# Fitting a minibinder to ribosomal protein uL23

The site on large ribosomal subunit protein uL23 from Methanosarcinales mixes two kinds of chemistry. Greasy, flexible methionines and a histidine lie among acidic side chains, so a binder must cover nonpolar surface while providing partners for polar groups that lose their water. Every structure here is a model of the complex, and every binding outcome is a prediction drawn from such models, not a measurement.

Target sequence: MNAIRYPFITEKAMMLMDENKLQFVVDTRANKTQVENDVVKMYGFTVKSVCTMTTMKGLKKALVTFNETDAAHEIATRIGLV

Starting binder, 64 residues: SDRLDRLLMLMTRRIIRRARRKIEELIRSGGATIEDLEEAGRRAAMKIGTYVQVYLILLAQENQ

A model of the two together, with the target as the first chain:
């Protein structure tokens, strides 16, 4: 259910959103399918692809690409309130 | 940060240029409605807002 921990925001985030992509920190045990399913459940947009990677600090990140135009921006609106 | 300022300006300029191009295309096609203009403005404003939010988050991180 909760593979997604929080958005991963770097300087690349603006360029990624322009490409309809977002990064998230995810549970280290989550696979690509779990990430995709949870993102779809949370935000209601379809996913084109998920790429996962583990950082040197041991965090697992997922780069999610969306199908719908401007989906990344719409999601960022919801999660950028802080 | 001058670097974050320039990044925000770059991405904002892209949004404005694309919005202008879309409106110009609609006008040329003879199909631009008031609803089209409102939608184009709404989408541009939303995108710029997301970039400002990212900018502020990164700025806060720099000052920690």
């Amino acid at each position: 259910m909760n593979a997604i921990r929080y958005p991963f925001i770097t300087e690349k985030a603006m360029m990624l959103m322009d490409e309809n992509k977002l990064q998230f920190v995810v549970d280290t045990r989550a696979n690509k399918t779990q990430v995709e399913n949870d993102v779809v459940k949370m935000y209601g947009f379809t996913v084109k692809s998920v790429c996962t990677m583990t950082t040197m600090k041991g965090l697992k990140k997922a780069l999610v690409t969306f199908n719908e135009t401007d989906a990344a921006h719409e999601i960022a609106t919801r999660i950028g309130l802080v | 940060s001058d670097r974050l300022d320039r990044l925000l300006m770059l991405m904002t300029r892209r949004i404005i240029r694309r919005a202008r191009r879309k409106i110009e295309e609609l006008i040329r096609s003879g199909g631009a409605t008031i609803e089209d203009l409102e939608e184009a403005g709404r989408r541009a404003a939303m995108k710029i807002g997301t970039y400002v939010q990212v900018y502020l988050i990164l700025l806060a991180q720099e000052n920690q």

The binder presents two helices. Helix 1 runs along the target's E11, M14, M15 and D18. Helix 2 crosses from the target's D70, H73 and T77 to M14 and the loop holding T10. Each trial mutates the incumbent, the best design so far, and is compared with it. Mutations always refer to the binder.

## The surface around H73 and M14

In trial 1, T50N is predicted to weaken binding greatly. The binder's T50, on helix 2, hydrogen bonds to target H73 and rests against H73, A76 and T77. With asparagine, the model finds no reliable placement for the binder. Asparagine can also hydrogen bond, but its amide reaches farther than a hydroxyl and may not fit so close to the target helix.

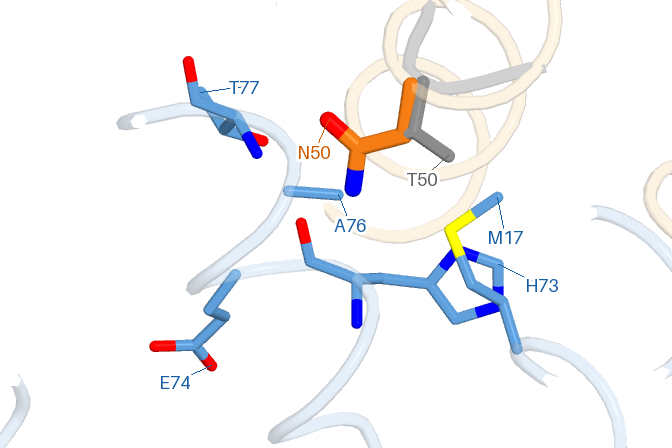
T50N overlaid on the earlier pose near target H73, A76 and T77, with the old side chain gray, the new one orange and target residues blue. Dashes in these pictures mark polar contacts in a single prediction; the text goes by what most predictions agree on, which may be fewer bonds.

Swap in L7A+V54R for trial 2, and the design is expected to be a much weaker binder. L7 on helix 1 and V54 on helix 2 both lean on target M14, and the variant has no dependable binding mode. Alanine removes nonpolar cover while arginine brings a bulky, charged group to a greasy spot. Either could be responsible.

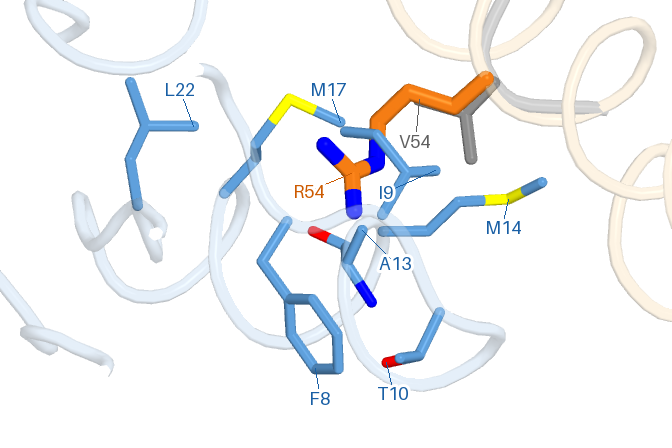
V54R overlaid on the earlier pose near target T10, A13, M14 and M17.

In trial 3, L8S appears to compromise predicted binding. The binder's L8, on helix 1, only grazes target M14, whereas serine sits against it. Binder L7 also gains target M15, while binder L4 loses target E11. These shifts do not clearly explain the decline, though serine's lower preference for helices may contribute.

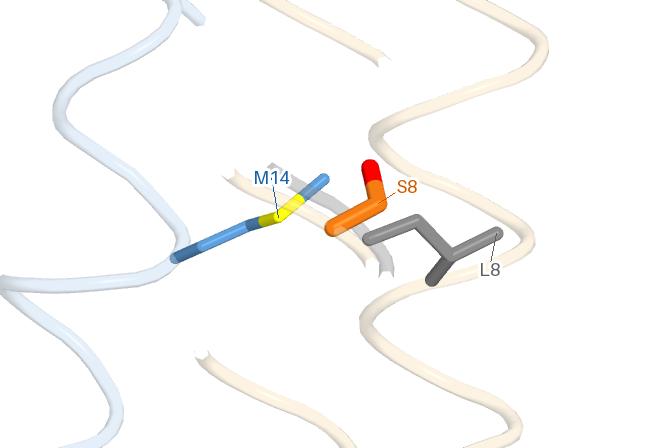
L8S beside target M14.

Trial 4 tries Y51F+L58A, and modeled binding drops sharply. On helix 2, Y51 lies against target M14, M17 and H73, hydrogen bonding to H73 and the M14 backbone. L58 covers target T10 and E11. No trustworthy complex emerges for the variant. Phenylalanine keeps the ring but lacks the hydroxyl, a plausible cost that cannot be separated from the shortening of residue 58.

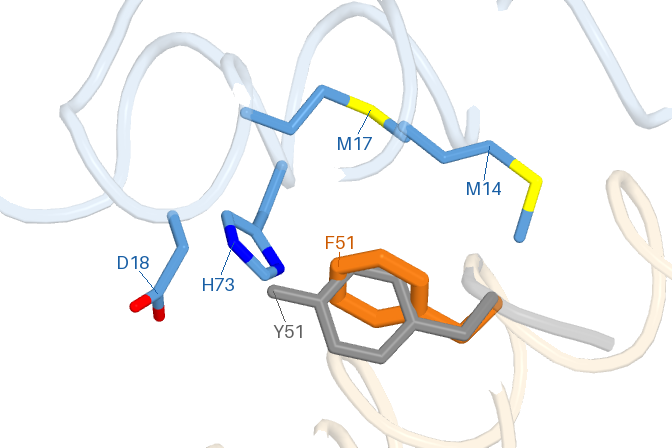
Y51F among target M14, M17, D18 and H73.

The model says that L7Y+K47Y, in trial 5, severely weakens the interface. Binder L7 contacts target M14, while K47 on helix 2 lies along target D70 and H73 and forms a salt bridge with D70. The variant's placement is uncertain. Tyrosine cannot replace lysine's charge, and a ring at position 7 may crowd the methionine, but neither effect is tested alone.

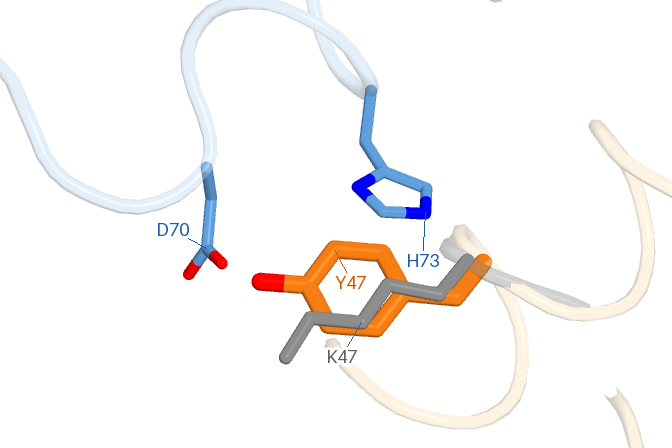
K47Y beside target D70 and H73.

## The acidic flanks and the helices behind them

With R43Y in trial 6, predicted affinity falls. R43 on helix 2 forms a salt bridge with target D70, whereas tyrosine merely brushes D70 and E74. Binder M46 gains a contact with target T77, apparently too little to compensate. This single mutation suggests that positive charge opposite D70 is useful.

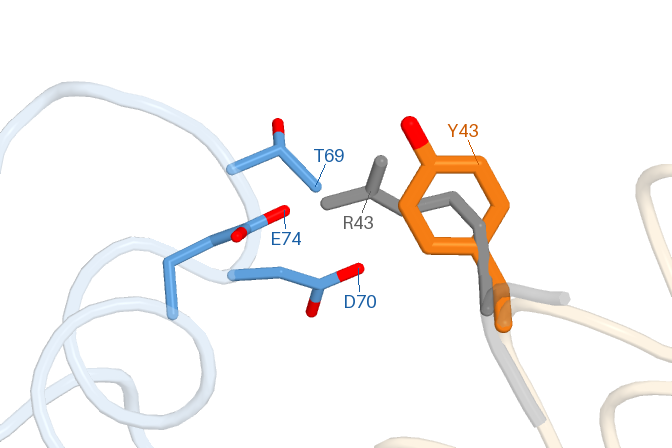
R43Y near target T69, D70 and E74.

In trial 7, L58Y greatly weakens modeled binding. Tyrosine covers target T10 and E11 just as leucine does, and new contacts appear: binder L7 with target M15, Q53 with V82, and V54 with A13. However, binder Y51 loses its hydrogen bond to the target's M14 backbone. The larger ring probably shifts helix 2, trading a well-placed polar bond for incidental packing.

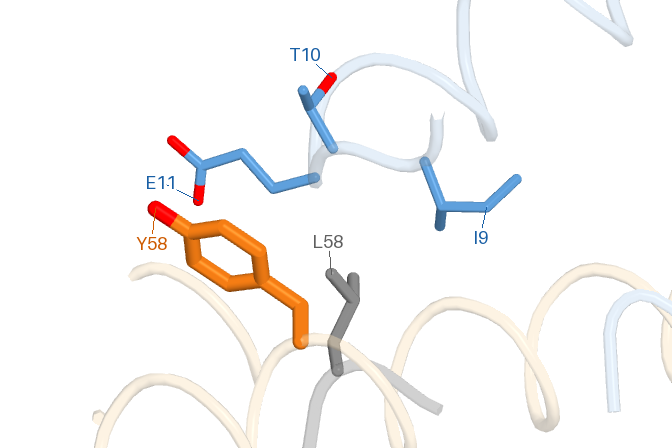
L58Y beside target I9, T10 and E11.

Swap in R3L+R14H for trial 8, and the prediction is a far weaker binder. Both arginines sit on helix 1: R3 pairs with target E11, and R14 pairs with D18 while lying against M15. The model cannot settle on a convincing complex. Leucine is uncharged and histidine is mostly neutral, so both salt bridges are probably forfeited, at individual costs that remain unknown.

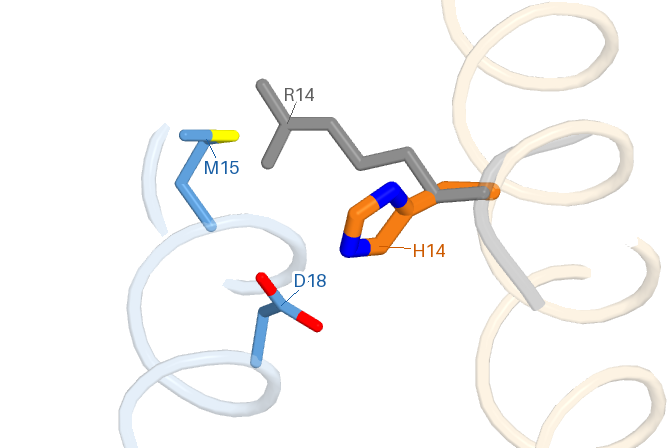
R14H overlaid on the earlier pose near target M15 and D18.

In trial 9, L4F+L7N appears to compromise predicted binding badly. On helix 1, L4 touches target E11 and L7 touches M14, but the variant has no reliable pose. An amide is a poor match for methionine, and phenylalanine adds bulk beside E11. Alanine, tyrosine and asparagine at position 7 all accompany large predicted losses, yet each comes with another mutation, so the case for leucine is only suggestive.

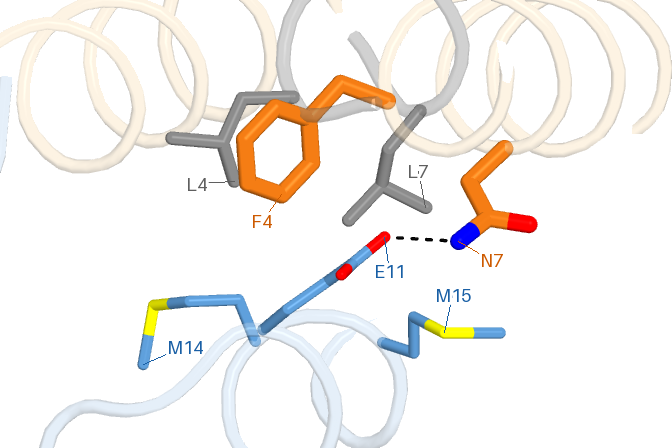
L4F+L7N near target E11, M14 and M15.

Trial 10 tries G49P+V52I, and computed binding drops. Neither helix 2 position keeps steady contact with the target, before or after. Elsewhere, binder R43 gains a hydrogen bond to the target's T69 backbone, and binder M46 gains contact with D70. Those gains do not account for the result. Proline lacks a backbone NH and may distort the helix, although V52I could also contribute.

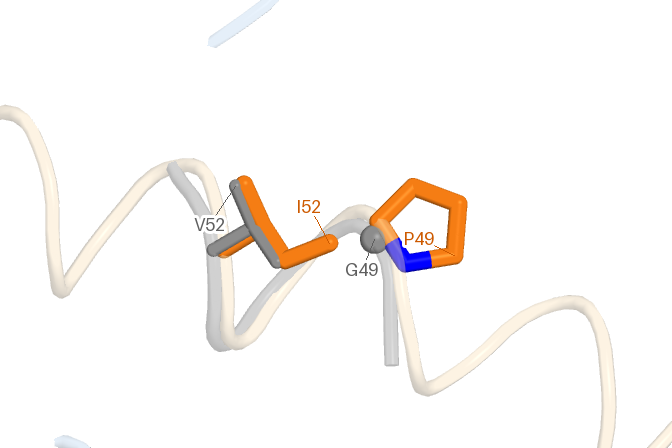
G49P+V52I, with no target residue near enough to be drawn.

## Helix 2 from H73 to the T10 loop

The model says that T50S, in trial 11, strengthens the interface. Serine keeps the hydrogen bond and packing with target H73 but gives up threonine's contacts with A76 and T77. Around it, binder M46 reaches target T77, Q53 hydrogen bonds to the T77 backbone, and V54 reaches M17. Binder Y51 loses its hydrogen bond to H73.

Removing a methyl group seems to let helix 2 settle more comfortably. Together with T50N, this points to a small hydroxyl side chain at position 50. T50S is carried forward in the new incumbent.

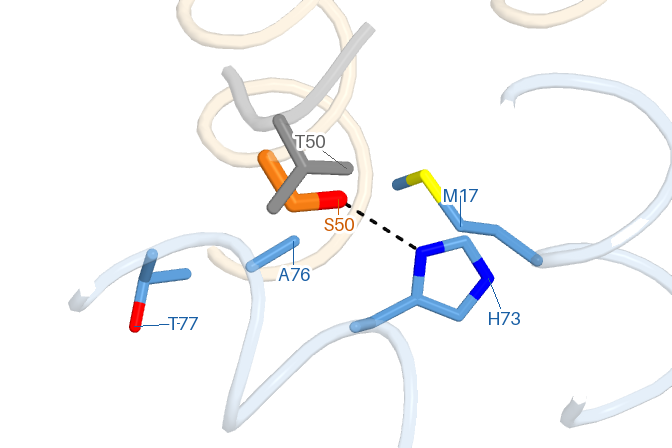
T50S among target M17, H73, A76 and T77.

With S50H+Y51R in trial 12, predicted affinity falls steeply. The incumbent's S50 hydrogen bonds to target H73. Its Y51 nestles against target M14, M17 and H73, with hydrogen bonds to the M14 backbone and to D18. The variant has no credible placement. Histidine may overfill a tight space, and arginine replaces a rigid ring with a flexible, charged chain. Either change could disrupt the fit.

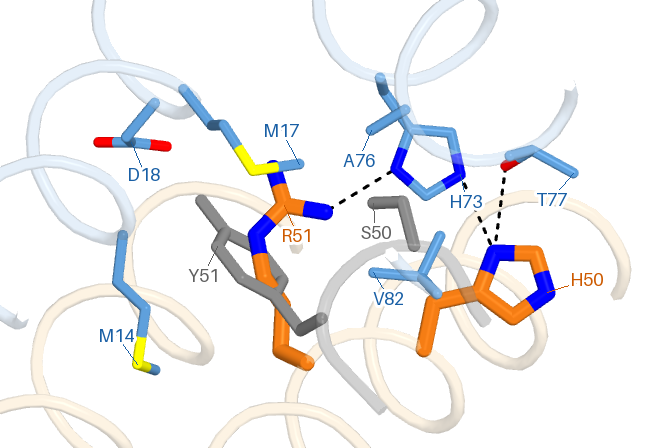
S50H+Y51R overlaid on the earlier pose near target M14, M17, D18, H73 and T77.

In trial 13, R3Q+L58M weakens predicted binding. Binder R3 lies against target E11 and forms a salt bridge with it, while glutamine makes no lasting contact. Methionine at position 58 keeps target T10 and E11 but misses I9, which leucine reaches in this incumbent. Binder L7 also loses E11. The missing charge pair is a reasonable explanation, but so is the looser packing.

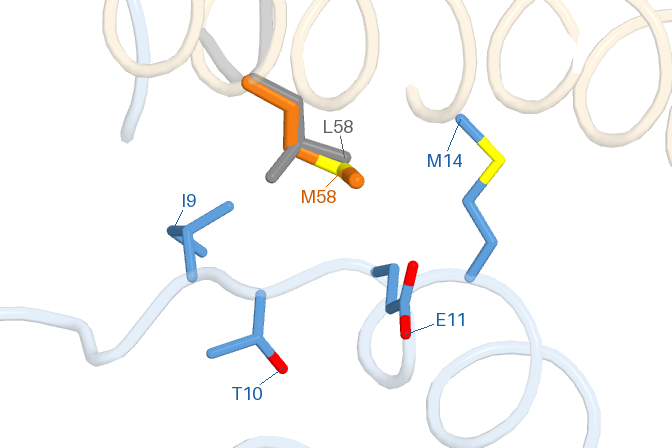
L58M beside target I9, T10, E11 and M14.

Swap in Y51S for trial 14, and the design is expected to bind much more weakly. Tyrosine spans target M14, M17 and H73 and delivers a hydroxyl to the M14 backbone. With serine, the model yields no dependable complex. Serine has a hydroxyl too, but lacks the ring's reach and surface. This isolated mutation supports Y51 as an anchor, without distinguishing packing from hydrogen bonding.

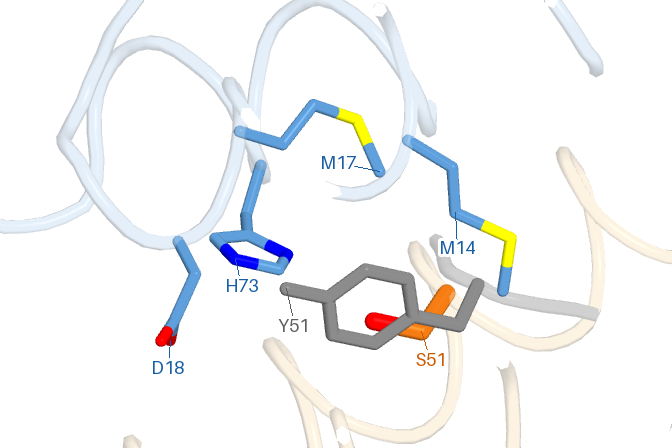
Y51S among target M14, M17, D18 and H73.

## The M15 side and the loop beyond T77

In trial 15, M11F appears to be neutral for predicted binding. On helix 1, phenylalanine covers target M14, M15 and D18 just as methionine does. Binder L7 loses target M14, and binder Q53 loses its hydrogen bond to the T77 backbone, with little net effect. The position seems to accept either large nonpolar side chain, and the incumbent keeps methionine.

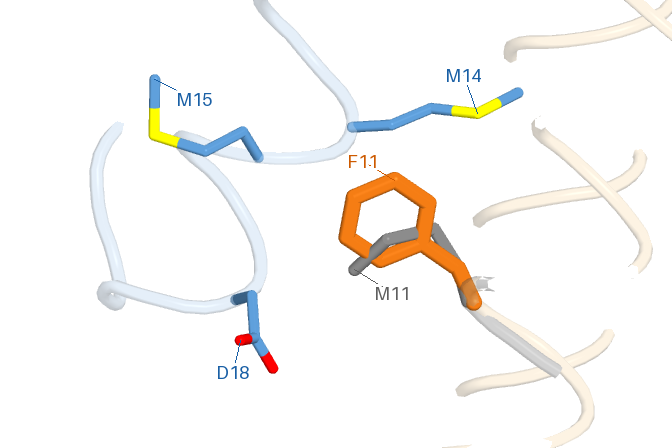
M11F against target M14, M15 and D18.

Trial 16 tries Q53E, and modeled binding holds about steady. Q53 on helix 2 rests on target T77 and hydrogen bonds to its backbone, whereas glutamate only skims A76 and T77. A carboxylate cannot donate a hydrogen bond to a backbone carbonyl, so the unchanged outcome suggests that this bond contributes little. Glutamine stays.

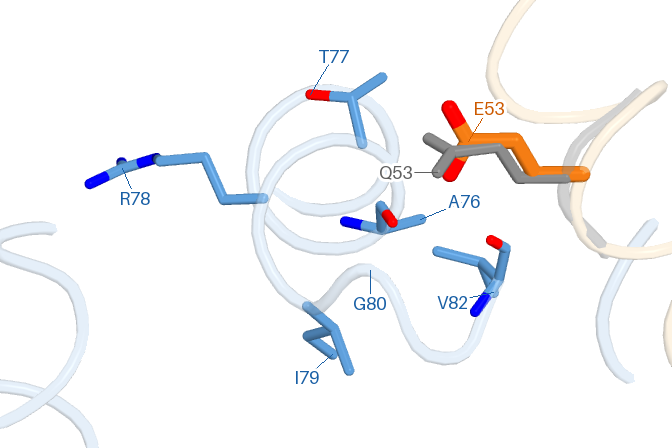
Q53E near target A76, T77, R78, I79 and G80.

The model says that R14S+Q53E, in trial 17, greatly weakens the interface. The incumbent's R14 forms a salt bridge with target D18, and its Q53 contacts T77. The variant cannot be placed with confidence. Because Q53E alone is roughly neutral, R14S is the likely cause, though the mutations could interact. Serine has neither the length nor the charge to pair with D18 as arginine does.

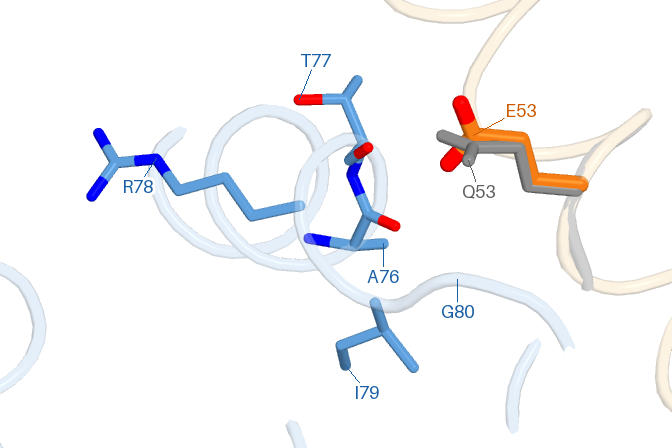
Q53E overlaid on the earlier pose near target A76, T77, I79 and G80.

With Q53R+L58V in trial 18, predicted affinity rises. Arginine retains glutamine's contacts with target T77, adds a hydrogen bond to the I79 backbone, and lies against I79 and L81. Valine touches only target T10, where leucine covers I9, T10 and E11. Binder I57 gains target I79, while binder M11 loses M14.

Arginine's length and hydrogen bond donors plausibly suit exposed loop carbonyls, and valine may give helix 2 room to adjust. Neither mutation is tested alone, so the credit belongs to the pair, and both are carried forward.

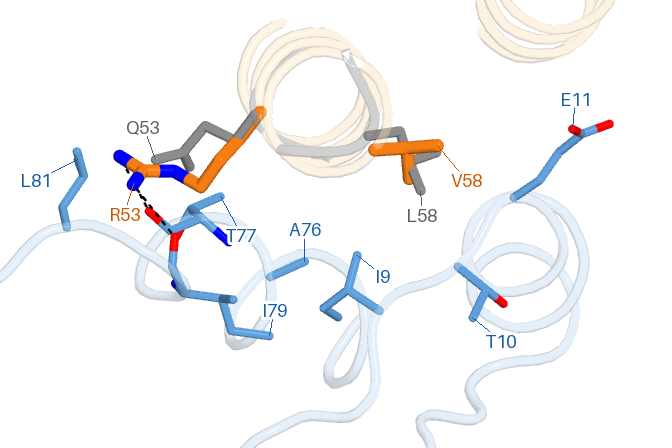
Q53R+L58V near target I9, T10, E11, T77, I79 and L81.

## What the uL23 surface asks of a binder

The best design overall combines T50S+Q53R+L58V. It is predicted to bind far better than the starting design, and its interface is modeled with confidence.

Final binder sequence: SDRLDRLLMLMTRRIIRRARRKIEELIRSGGATIEDLEEAGRRAAMKIGSYVRVYLIVLAQENQ

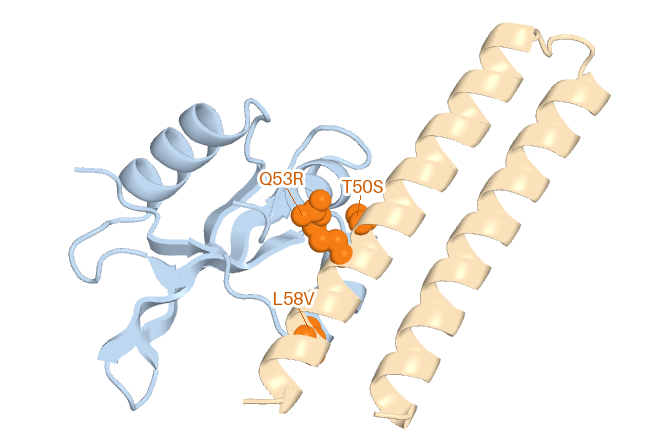
The final complex, with the target pale blue, the binder pale orange and side chains that differ from the start as orange spheres.

At the center, the predictions favor tyrosine at binder position 51, covering target M14, M17 and H73 and hydrogen bonding to the M14 backbone. Beside it, position 50 does best with a small hydroxyl facing H73. Nonpolar L7 and V54 cover target M14, and position 11 accepts methionine or phenylalanine over M15.

Around this center, the predictions favor positive side chains opposite the target's acids: binder R3 at E11, R14 and R18 at D18, and R43 and K47 at D70. The evidence is clearest for R43 and R14, while R18 is never varied. Toward the target's loops, the favored pairing is a long hydrogen bond donor at position 53, reaching the T77 and I79 backbone, with a compact nonpolar residue at position 58.

The same predictions argue against asparagine at position 50, serine at 8 or 51, tyrosine at 58, and stripping positive charge from the acidic flanks. More tentatively, they discourage polar or charged replacements at positions 7 and 54, and proline within helix 2.